Substitutions in a nanobody designed against a protein-glutamate methylesterase

Target, a protein-glutamate methylesterase (possibly a single domain) from unclassified Eubacteriales: MKPEIIAIASSTGGPSALRKICARLSEKIDVPIVIVQHMPKGFISSFAESLNVISRLRVKEAAEGEKLESGVVYIAPGGVHMIITSERNYKTVRMEESQALNGVKPAADRLFMSISDTYKGKNILAVVVTGMGKDGTIGVQYIKSNCNCYCITESKKTSVIYGMPKSVYEAGLSDMEVDLDKIADEINKIVVGWGS

Starting nanobody: QVQLQESGGGSVQAGGSLRLSCVASGSVSSIYRMDWYRQAPGKQRELVAGIDDDGSTAYGDFVKGRFTISRDNAKNTVYLQMDSLKPEDTAVYYCAADILTLSGLFDEYWGHGTQVTVSS

Structure prediction before any mutation:
């Protein structure tokens, strides 16, 4: 199945993990990628630019109201929740100023729930990598309830903190456990190798 | 150019304490996260503790309340207070940090490590 959107959740150890993933993502990926990394507002812009420099895809900090474009990677700003909404012919990023969820803002669960609502019946690729806590688990459950979801979790072997991927795995929601250095390869196979 | 320098390692008897320090110097604008890792001979590197710029902490499972991480943002320094040390804590301890440089680069940096040896 070719996903219409890729959603990635990360926390502790995430900046290093996302650098490794973004460096190897194929330029032929033709769907949007949305990322929650638990990180304060003051660092997100520079972090997004650091990923942009090493990536073959455009990587940017997401802006309120912008349209999701094919092959662009959107990093959630700090201090707000990033959600996806539908317009007539396209999907839009919105920023939601509400209370922290799972003790964090942005929360992967909030983003994933919004994807569950806006991509009903559609193909979704969810990826959960290193991080403390369980953010992303409830979100993947929602996506699997309403969408055709494939979920990759980072392996225990490579996770800096095997918390978020462990929580998803133990909930029975992971379709594949992948070592960090192979995650981009699996994403490329799913998106480019089958649907291109 | 950014450098991380660990200090405070050494030899101590089981049950003793040590305090490790790591200072970031050079073209540092701000530091998001600072971590301590350790690696014993023949073993894989493992996270000991980490601390974010807002003071949020994470500890490896083996720590079990014995170690405390803290940071001084004004000095770009992270500390690891190690109490109730055991011979199995013997390792080289590495400092790592996610740093925003004055030129606007955001990247991960590592120190050279400091030896901790715990005698039975």
């Amino acid at each position: 199945m070719k996903p219409e959107i890729i959603a990635i959740a990360s926390s502790t150890g995430g900046p290093s993990a996302l650098r490794k993933i973004c460096a190897r993502l194929s330029e032929k990926i033709d769907v949007p990628i949305v990322i929650v990394q638990h990180m304060p507002k003051g660092f997100i812009s520079s972090f997004a630019e650091s990923l942009n420099v090493i990536s073959r895809l455009r990587v940017k900090e997401a802006a309120e109201g912008e349209k999701l474009e094919s092959g662009v990677v959107y990093i959630a700003p700090g201090g707000v929740h990033m959600i996806i909404t539908s317009e007539r012919n396209y999907k839009t990023v919105r920023m939601e100023e509400s209370q922290a969820l799972n003790g964090v803002k942005p929360a992967a669960d909030r983003l994933f729930m919004s994807i569950s609502d806006t991509y009903k019946g559609k193909n979704i690729l969810a990826v959960v990598v290193t991080g403390m806590g369980k953010d992303g688990t409830i979100g993947v459950q929602y996506i699997k309830s309403n969408c055709n979801c494939y979920c990759i979790t980072e392996s225990k072997k490579t996770s800096v903190i095997y918390g978020m991927p462990k929580s998803v795995y133990e909930a029975g929601l992971s379709d594949m456990e992948v070592d960090l250095d192979k995650i981009a390869d699996e994403i490329n196979k799913i998106v480019v190798g089958w649907g291109s | 150019q950014v450098q991380l320098q660990e200090s405070g390692g050494g030899s101590v008897q089981a049950g003793g304490s040590l305090r490790l320090s790591c200072v970031a110097s050079g073209s540092v604008s701000s530091i998001y996260r600072m971590d301590w890792y350790r690696q014993a001979p023949g073993k894989q590197r493992e996270l000991v503790a980490g601390i974010d710029d807002d003071g949020s902490t994470a500890y490896g499972d083996f720590v079990k309340g014995r170690f405390t991480i803290s940071r001084d943002n004004a000095k770009n320094t992270v500390y690891l207070q190690m109490d109730s040390l055991k011979p199995e804590d013997t390792a080289v301890y590495y400092c790592a940090a996610d740093i925003l440089t004055l030129s606007g680069l955001f990247d991960e940096y590592w120190g050279h490590g400091t030896q901790v040896t715990v005698s039975s």

Numbering is sequential along each chain, with no antibody scheme. The site includes a hydrophobic target patch of M39, P40, F43 and F47, covered by the binder's CDR loops. Target R19 pairs with acidic CDR3 residues, while target M132 meets CDR2, and target V160 and I161 meet the framework. Nothing here is measured: all structures and binding effects are computed. Each step modifies the best design so far, called the reference.

Step 1. Binder A58 rests on target M132, L100 grazes target S46, and D107 forms a salt bridge with target R19. With A58→G, L100→G and D107→N, is the binder stronger or weaker than the reference? Prediction: Much weaker. No reliable bound arrangement emerges. Two glycines may loosen the loops, but the three effects cannot be separated.

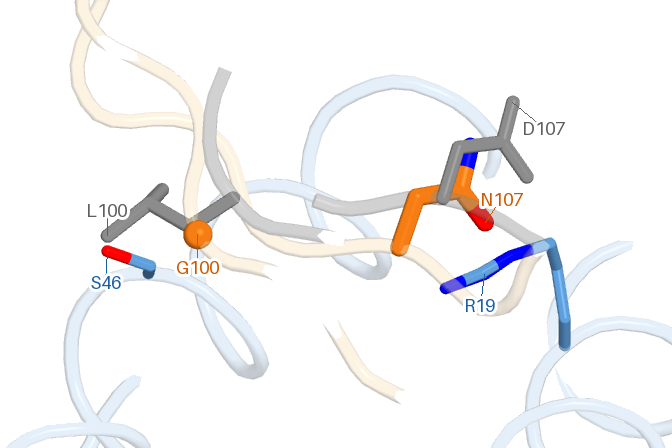
D107→N and L100→G near target R19 and S46, with old side chains gray, new ones orange and target residues blue. These views use one predicted model apiece and draw its polar contacts as dashes; a bond that most other predictions lack is treated as absent in the text.

Step 2. Assume S30→A is introduced in CDR1, where the serine lies against target F43. Does binding drop? Prediction: No, it rises. Alanine keeps the contact, and a methyl group probably suits the aromatic ring better than a hydroxyl that prefers water. S30→A joins the reference.

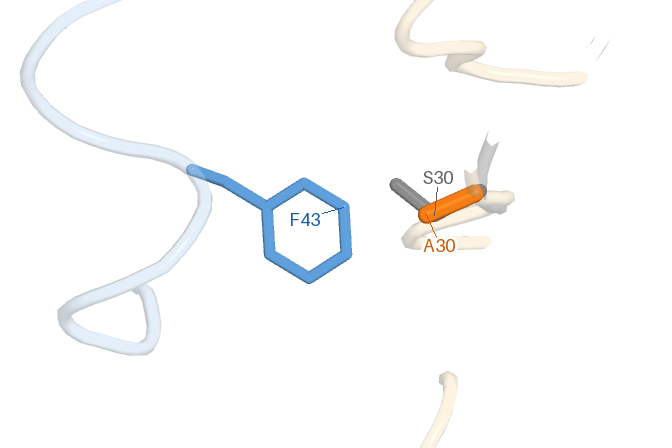
S30→A beside target F43.

Step 3. D98 in CDR3 forms a salt bridge with target R19. If we swap in D98→Q, does the binder hold on any differently? Prediction: Yes, it loses much of its hold. The model cannot place it with confidence. Glutamine can hydrogen-bond but is neutral, which suggests that the charge pairing matters here.

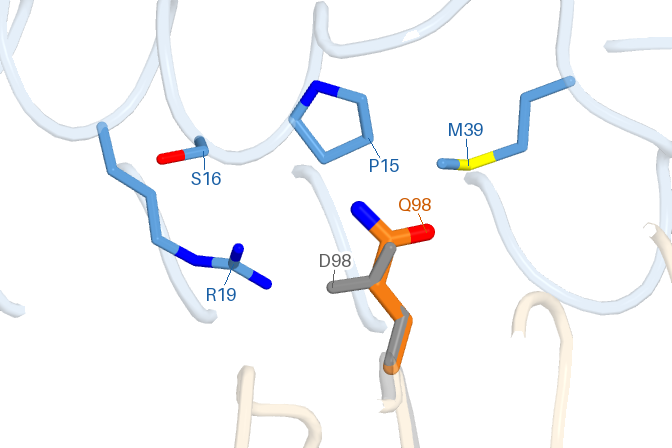
D98→Q laid onto the earlier pose, near target P15, S16, R19 and M39.

Step 4. In the reference, binder A58 only brushes target T12, M132 and I161. Does A58→L make a better binder? Prediction: No, a worse one. Leucine packs against all three, so the contacts alone do not explain the decline. The larger side chain may be awkward to accommodate.

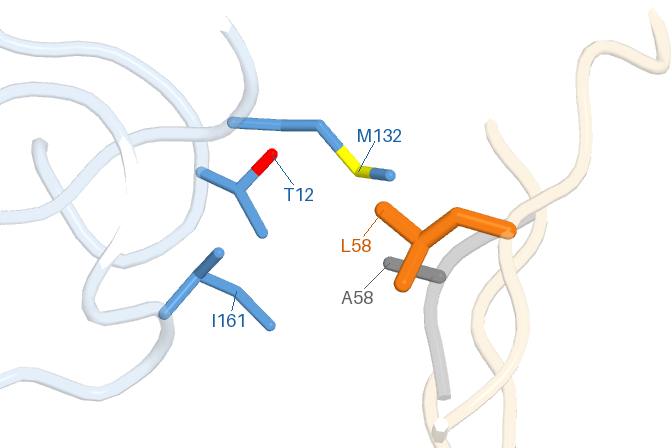
A58→L among target T12, M132 and I161.

Step 5. Binder T57 grazes target M132. F106 in CDR3 sits against target M39, F43, S46 and F47, its backbone hydrogen-bonded to target S50. What is the binding consequence of T57→K with F106→L? Prediction: Reduced binding. Leucine keeps those contacts, while lysine finds no stable partner. Binder L105 gains packing on target E49, and E108 a hydrogen bond to target S16. Losing threonine may outweigh these gains, though neither substitution is isolated.

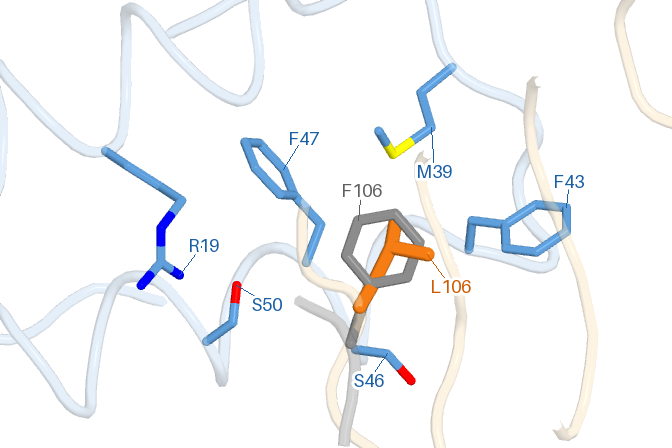
F106→L with target R19, M39, F43, S46, F47 and S50.

Step 6. F106→H replaces the same phenylalanine on target M39, F43, S46 and F47. Is this binder stronger or weaker than the reference? Prediction: Far weaker. No convincing complex forms in the model. Histidine's polar ring nitrogens are probably costly to bury in this hydrophobic patch.

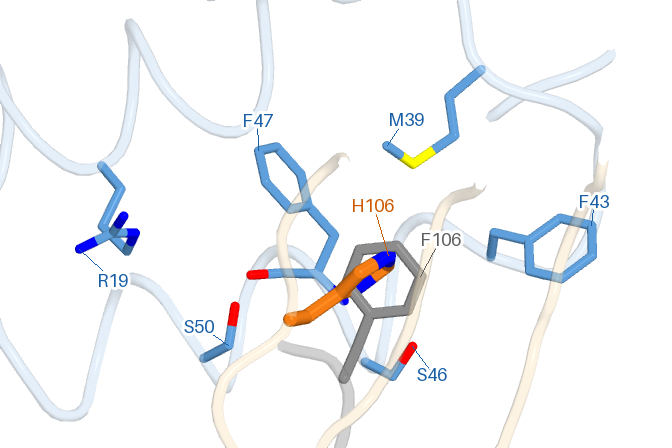
F106→H with target M39, F43, S46 and F47.

Step 7. Binder D52 has no lasting target contact, T57 skims target M132, and F106 covers the hydrophobic patch. Assume D52→N, T57→K and F106→L are introduced. Does binding drop? Prediction: Yes, sharply. Contacts at all three positions are unchanged, but framework L47 loses its packing on target I161. Only D52→N distinguishes this from step 5, so it seems harmful in this combination, perhaps by changing how CDR2 sits.

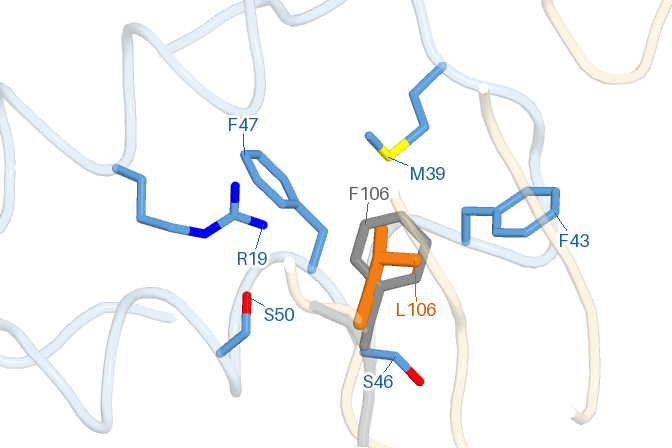
F106→L against target M39, F43, S46 and F47.

Step 8. If we swap in T57→N alone, replacing the threonine that brushes target M132, does the binder hold on any differently? Prediction: Yes, far less well. Asparagine makes no stable contact, and the binder shifts. Its Y32 loses a hydrogen bond to the backbone of target H38, and its L47 leaves target V160 and I161. In exchange, binder Y37 meets target T12 and I161, and E108 bonds to the backbone of target G13. The branched threonine may support the binder's local shape more than its light contact suggests.

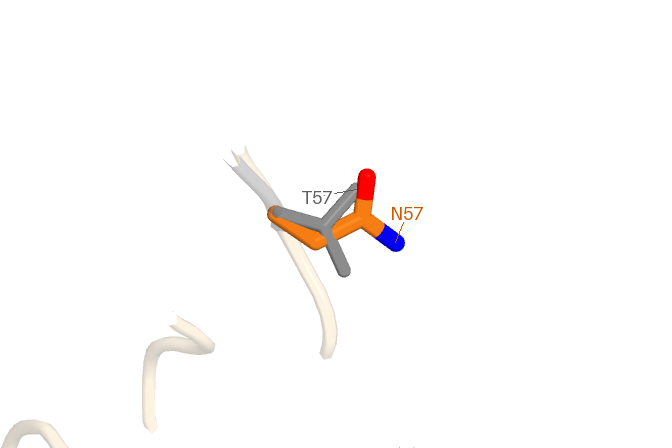
T57→N, with the old binder laid onto the new pose.

Step 9. Binder D52 lacks a steady target partner, F106 lies on the hydrophobic patch, and D107 pairs with target R19. Do D52→N, F106→L and D107→L make a better binder? Prediction: Yes, they do. L106 retains the packing and the bond to target S50, and its backbone adds hydrogen bonds to target R19 and the backbone of target S46. L107 only grazes target R19 and S50, binder L105 gains packing on target E49, and N52 stays unengaged. A better-seated CDR3 may repay the lost salt bridge, though no single substitution can be credited. All three join the reference.

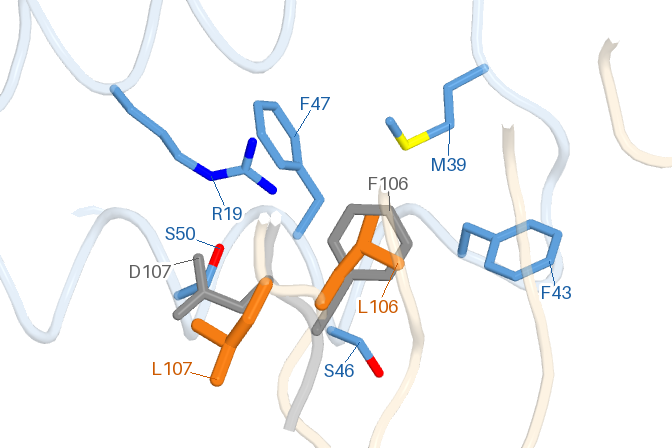
F106→L and D107→L with target R19, M39, F43, S46, F47 and S50.

Step 10. Binder I31 brushes target F43, Y32 bonds to the backbone of target H38 while covering target M39, P40 and F43, and L105 rests on target E49 and S50. What is the binding consequence of I31→P, Y32→W and L105→Y? Prediction: Greatly reduced binding. The binder has no dependable placement. Proline could distort CDR1, and tryptophan lacks tyrosine's hydroxyl, but any of the three may contribute.

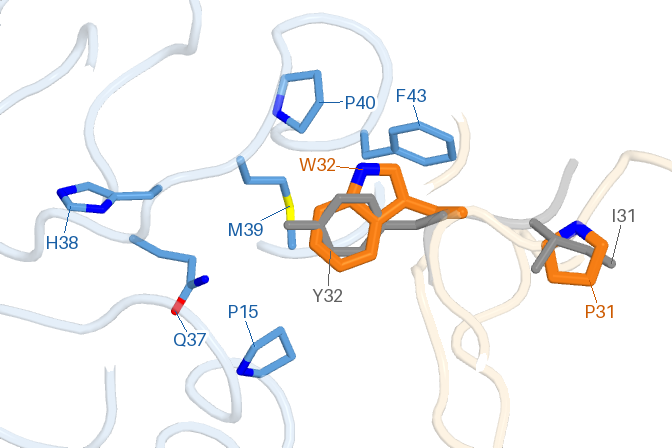
Y32→W and I31→P laid onto the earlier pose, near target H38, M39, P40 and F43.

Step 11. Binder T57 lightly touches target M132, as A58 does target T12, M132 and I161, and E108 target S16 and R19. Do T57→V, A58→Y and E108→W give a stronger binder or a weaker one? Prediction: A much weaker one. Its position on the target is uncertain. The large rings may crowd the interface, consistent with step 4, although the cause is not isolated.

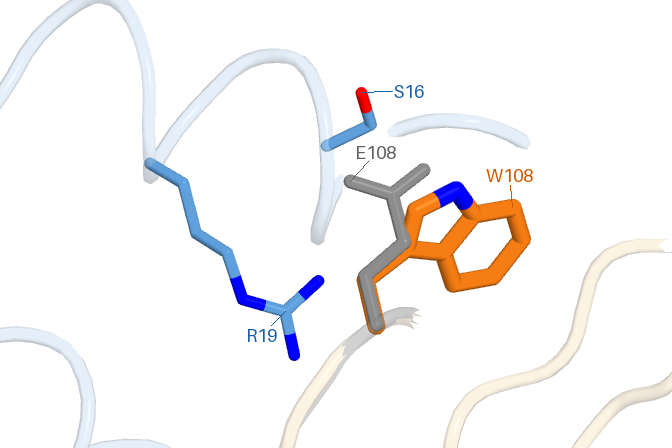
E108→W laid onto the earlier pose, near target S16 and R19.

Step 12. Binder R33 grazes target T12, the G104 backbone bonds to target S46, and L107 skims target R19 and S50. Assume R33→K, G104→A and L107→W are introduced. Does binding drop? Prediction: Yes, steeply. K33 and A104 preserve the old contacts and tryptophan reaches target V53 and I54, but binder L106 loses its backbone bond to target S46. Added bulk or the loss of glycine's flexibility may strain CDR3.

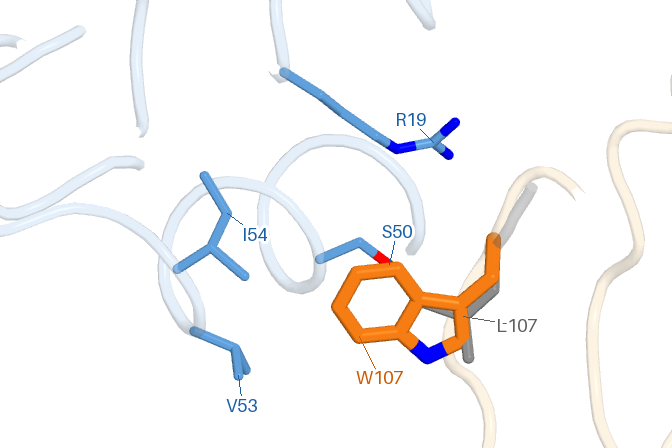
L107→W with target R19, S50, V53 and I54.

Step 13. Binder D53 lies against target F43, and D98 pairs with target R19. If we swap in D53→N and D98→S, does the hold change? Prediction: Yes, it weakens greatly. N53 still meets target F43, but serine has no steady partner, and the backbone bond from L106 to target S46 goes. Binder A58 and E108 gain packing on target M132 and S16, respectively. Given step 3, the missing salt bridge is the likeliest cause.

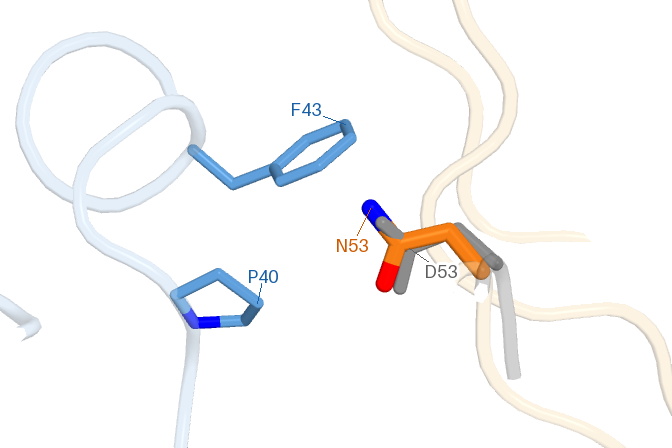
D53→N beside target P40 and F43.

Step 14. Binder Y32 hydrogen-bonds to the backbone of target H38 and covers target M39, P40 and F43. Does Y32→E make a better binder? Prediction: No, a far worse one. No trustworthy bound structure results. Glutamate removes the ring and probably brings an unpaired charge against a nonpolar surface.

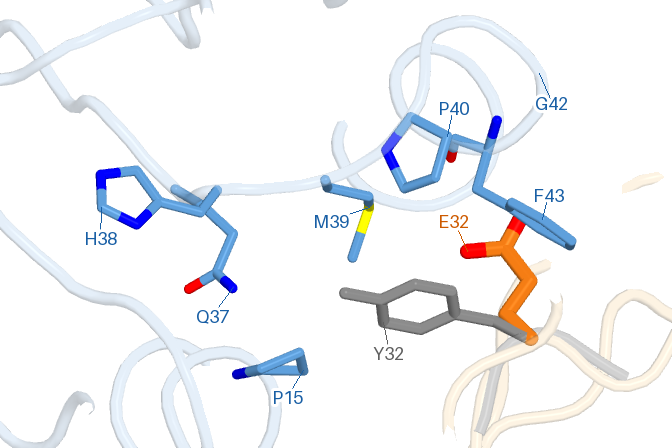
Y32→E laid onto the earlier pose, near target H38, M39, P40 and F43.

Step 15. Binder D53 contacts target F43, while L107 brushes target R19 and S50. What is the binding consequence of D53→Q with L107→F? Prediction: Sharply reduced binding. Both new residues keep the old contacts, though L106 loses its backbone bond to target S46. The contacts do not readily explain so large a fall; the bigger side chains may fit their loops poorly.

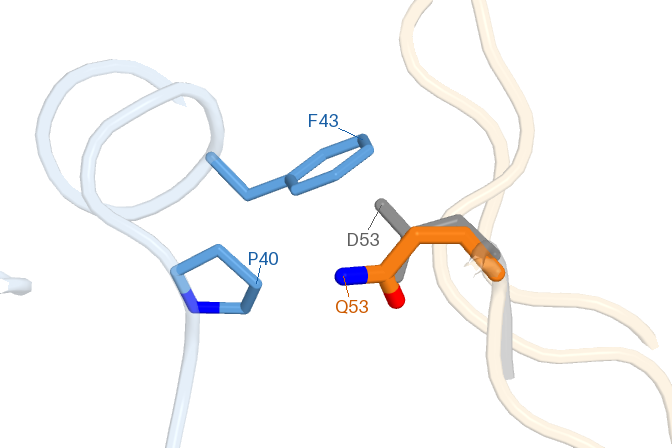
D53→Q beside target P40 and F43.

Step 16. R33 in CDR1 just reaches target T12, and I99 in CDR3 has no regular target contact. With R33→T and I99→V, is the binder stronger or weaker than the reference? Prediction: Stronger. Neither new residue steadily touches the target, so contacts do not explain the gain; smaller side chains may help the loops settle. The backbone bond from L106 to target S46 disappears here too, so it appears dispensable. Both substitutions are kept.

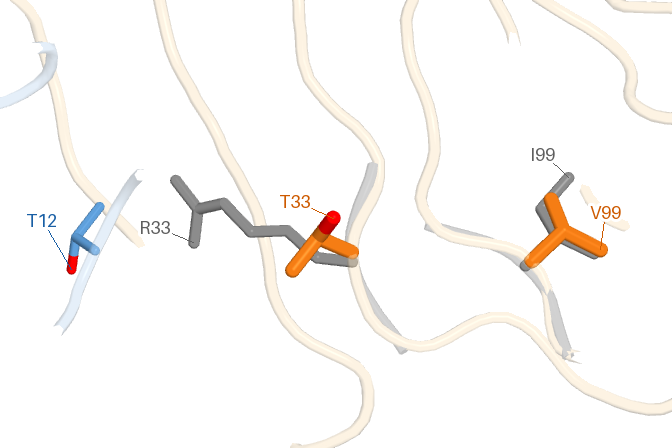
R33→T and I99→V with target T12.

The best design overall comes from step 16. It carries S30→A, R33→T, D52→N, I99→V, F106→L and D107→L, and is predicted to bind far better than the start, in a confidently modelled complex.

Final nanobody: QVQLQESGGGSVQAGGSLRLSCVASGSVSAIYTMDWYRQAPGKQRELVAGINDDGSTAYGDFVKGRFTISRDNAKNTVYLQMDSLKPEDTAVYYCAADVLTLSGLLLEYWGHGTQVTVSS

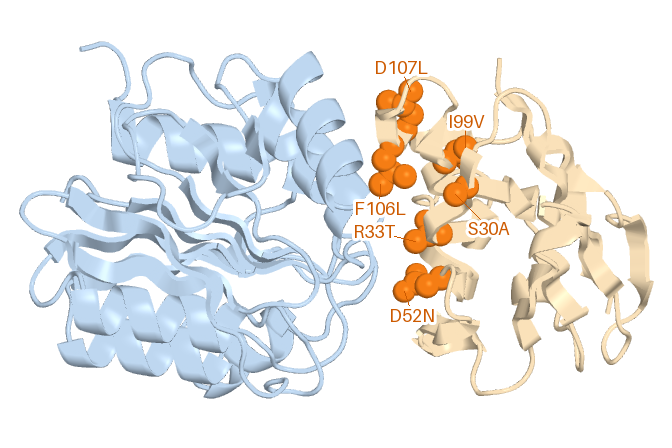
The final complex, with the target pale blue, the binder pale orange and side chains that differ from the start as orange spheres.

What does this target want from a binder? The predictions favor nonpolar cover for the patch around target M39 and F43: alanine at binder position 30, tyrosine at 32 with its bond to target H38, and leucine or phenylalanine at 106. They also favor aspartate at 98 opposite target R19, whereas the salt bridge from 107 can be given up in a suitable combination. In the final model, binder D53 and L100 also lie on target F43, the backbones of G104 and L106 bond to target S46 and S50 respectively, and framework L47 covers target V160 and I161.

The predictions argue against neutralizing binder position 98, placing glutamate at 32 or histidine at 106, enlarging A58 or replacing T57. Aromatic residues at 107 also fare poorly, though they appear only alongside other substitutions. Extra contacts from larger side chains are no guarantee of better predicted binding at this site.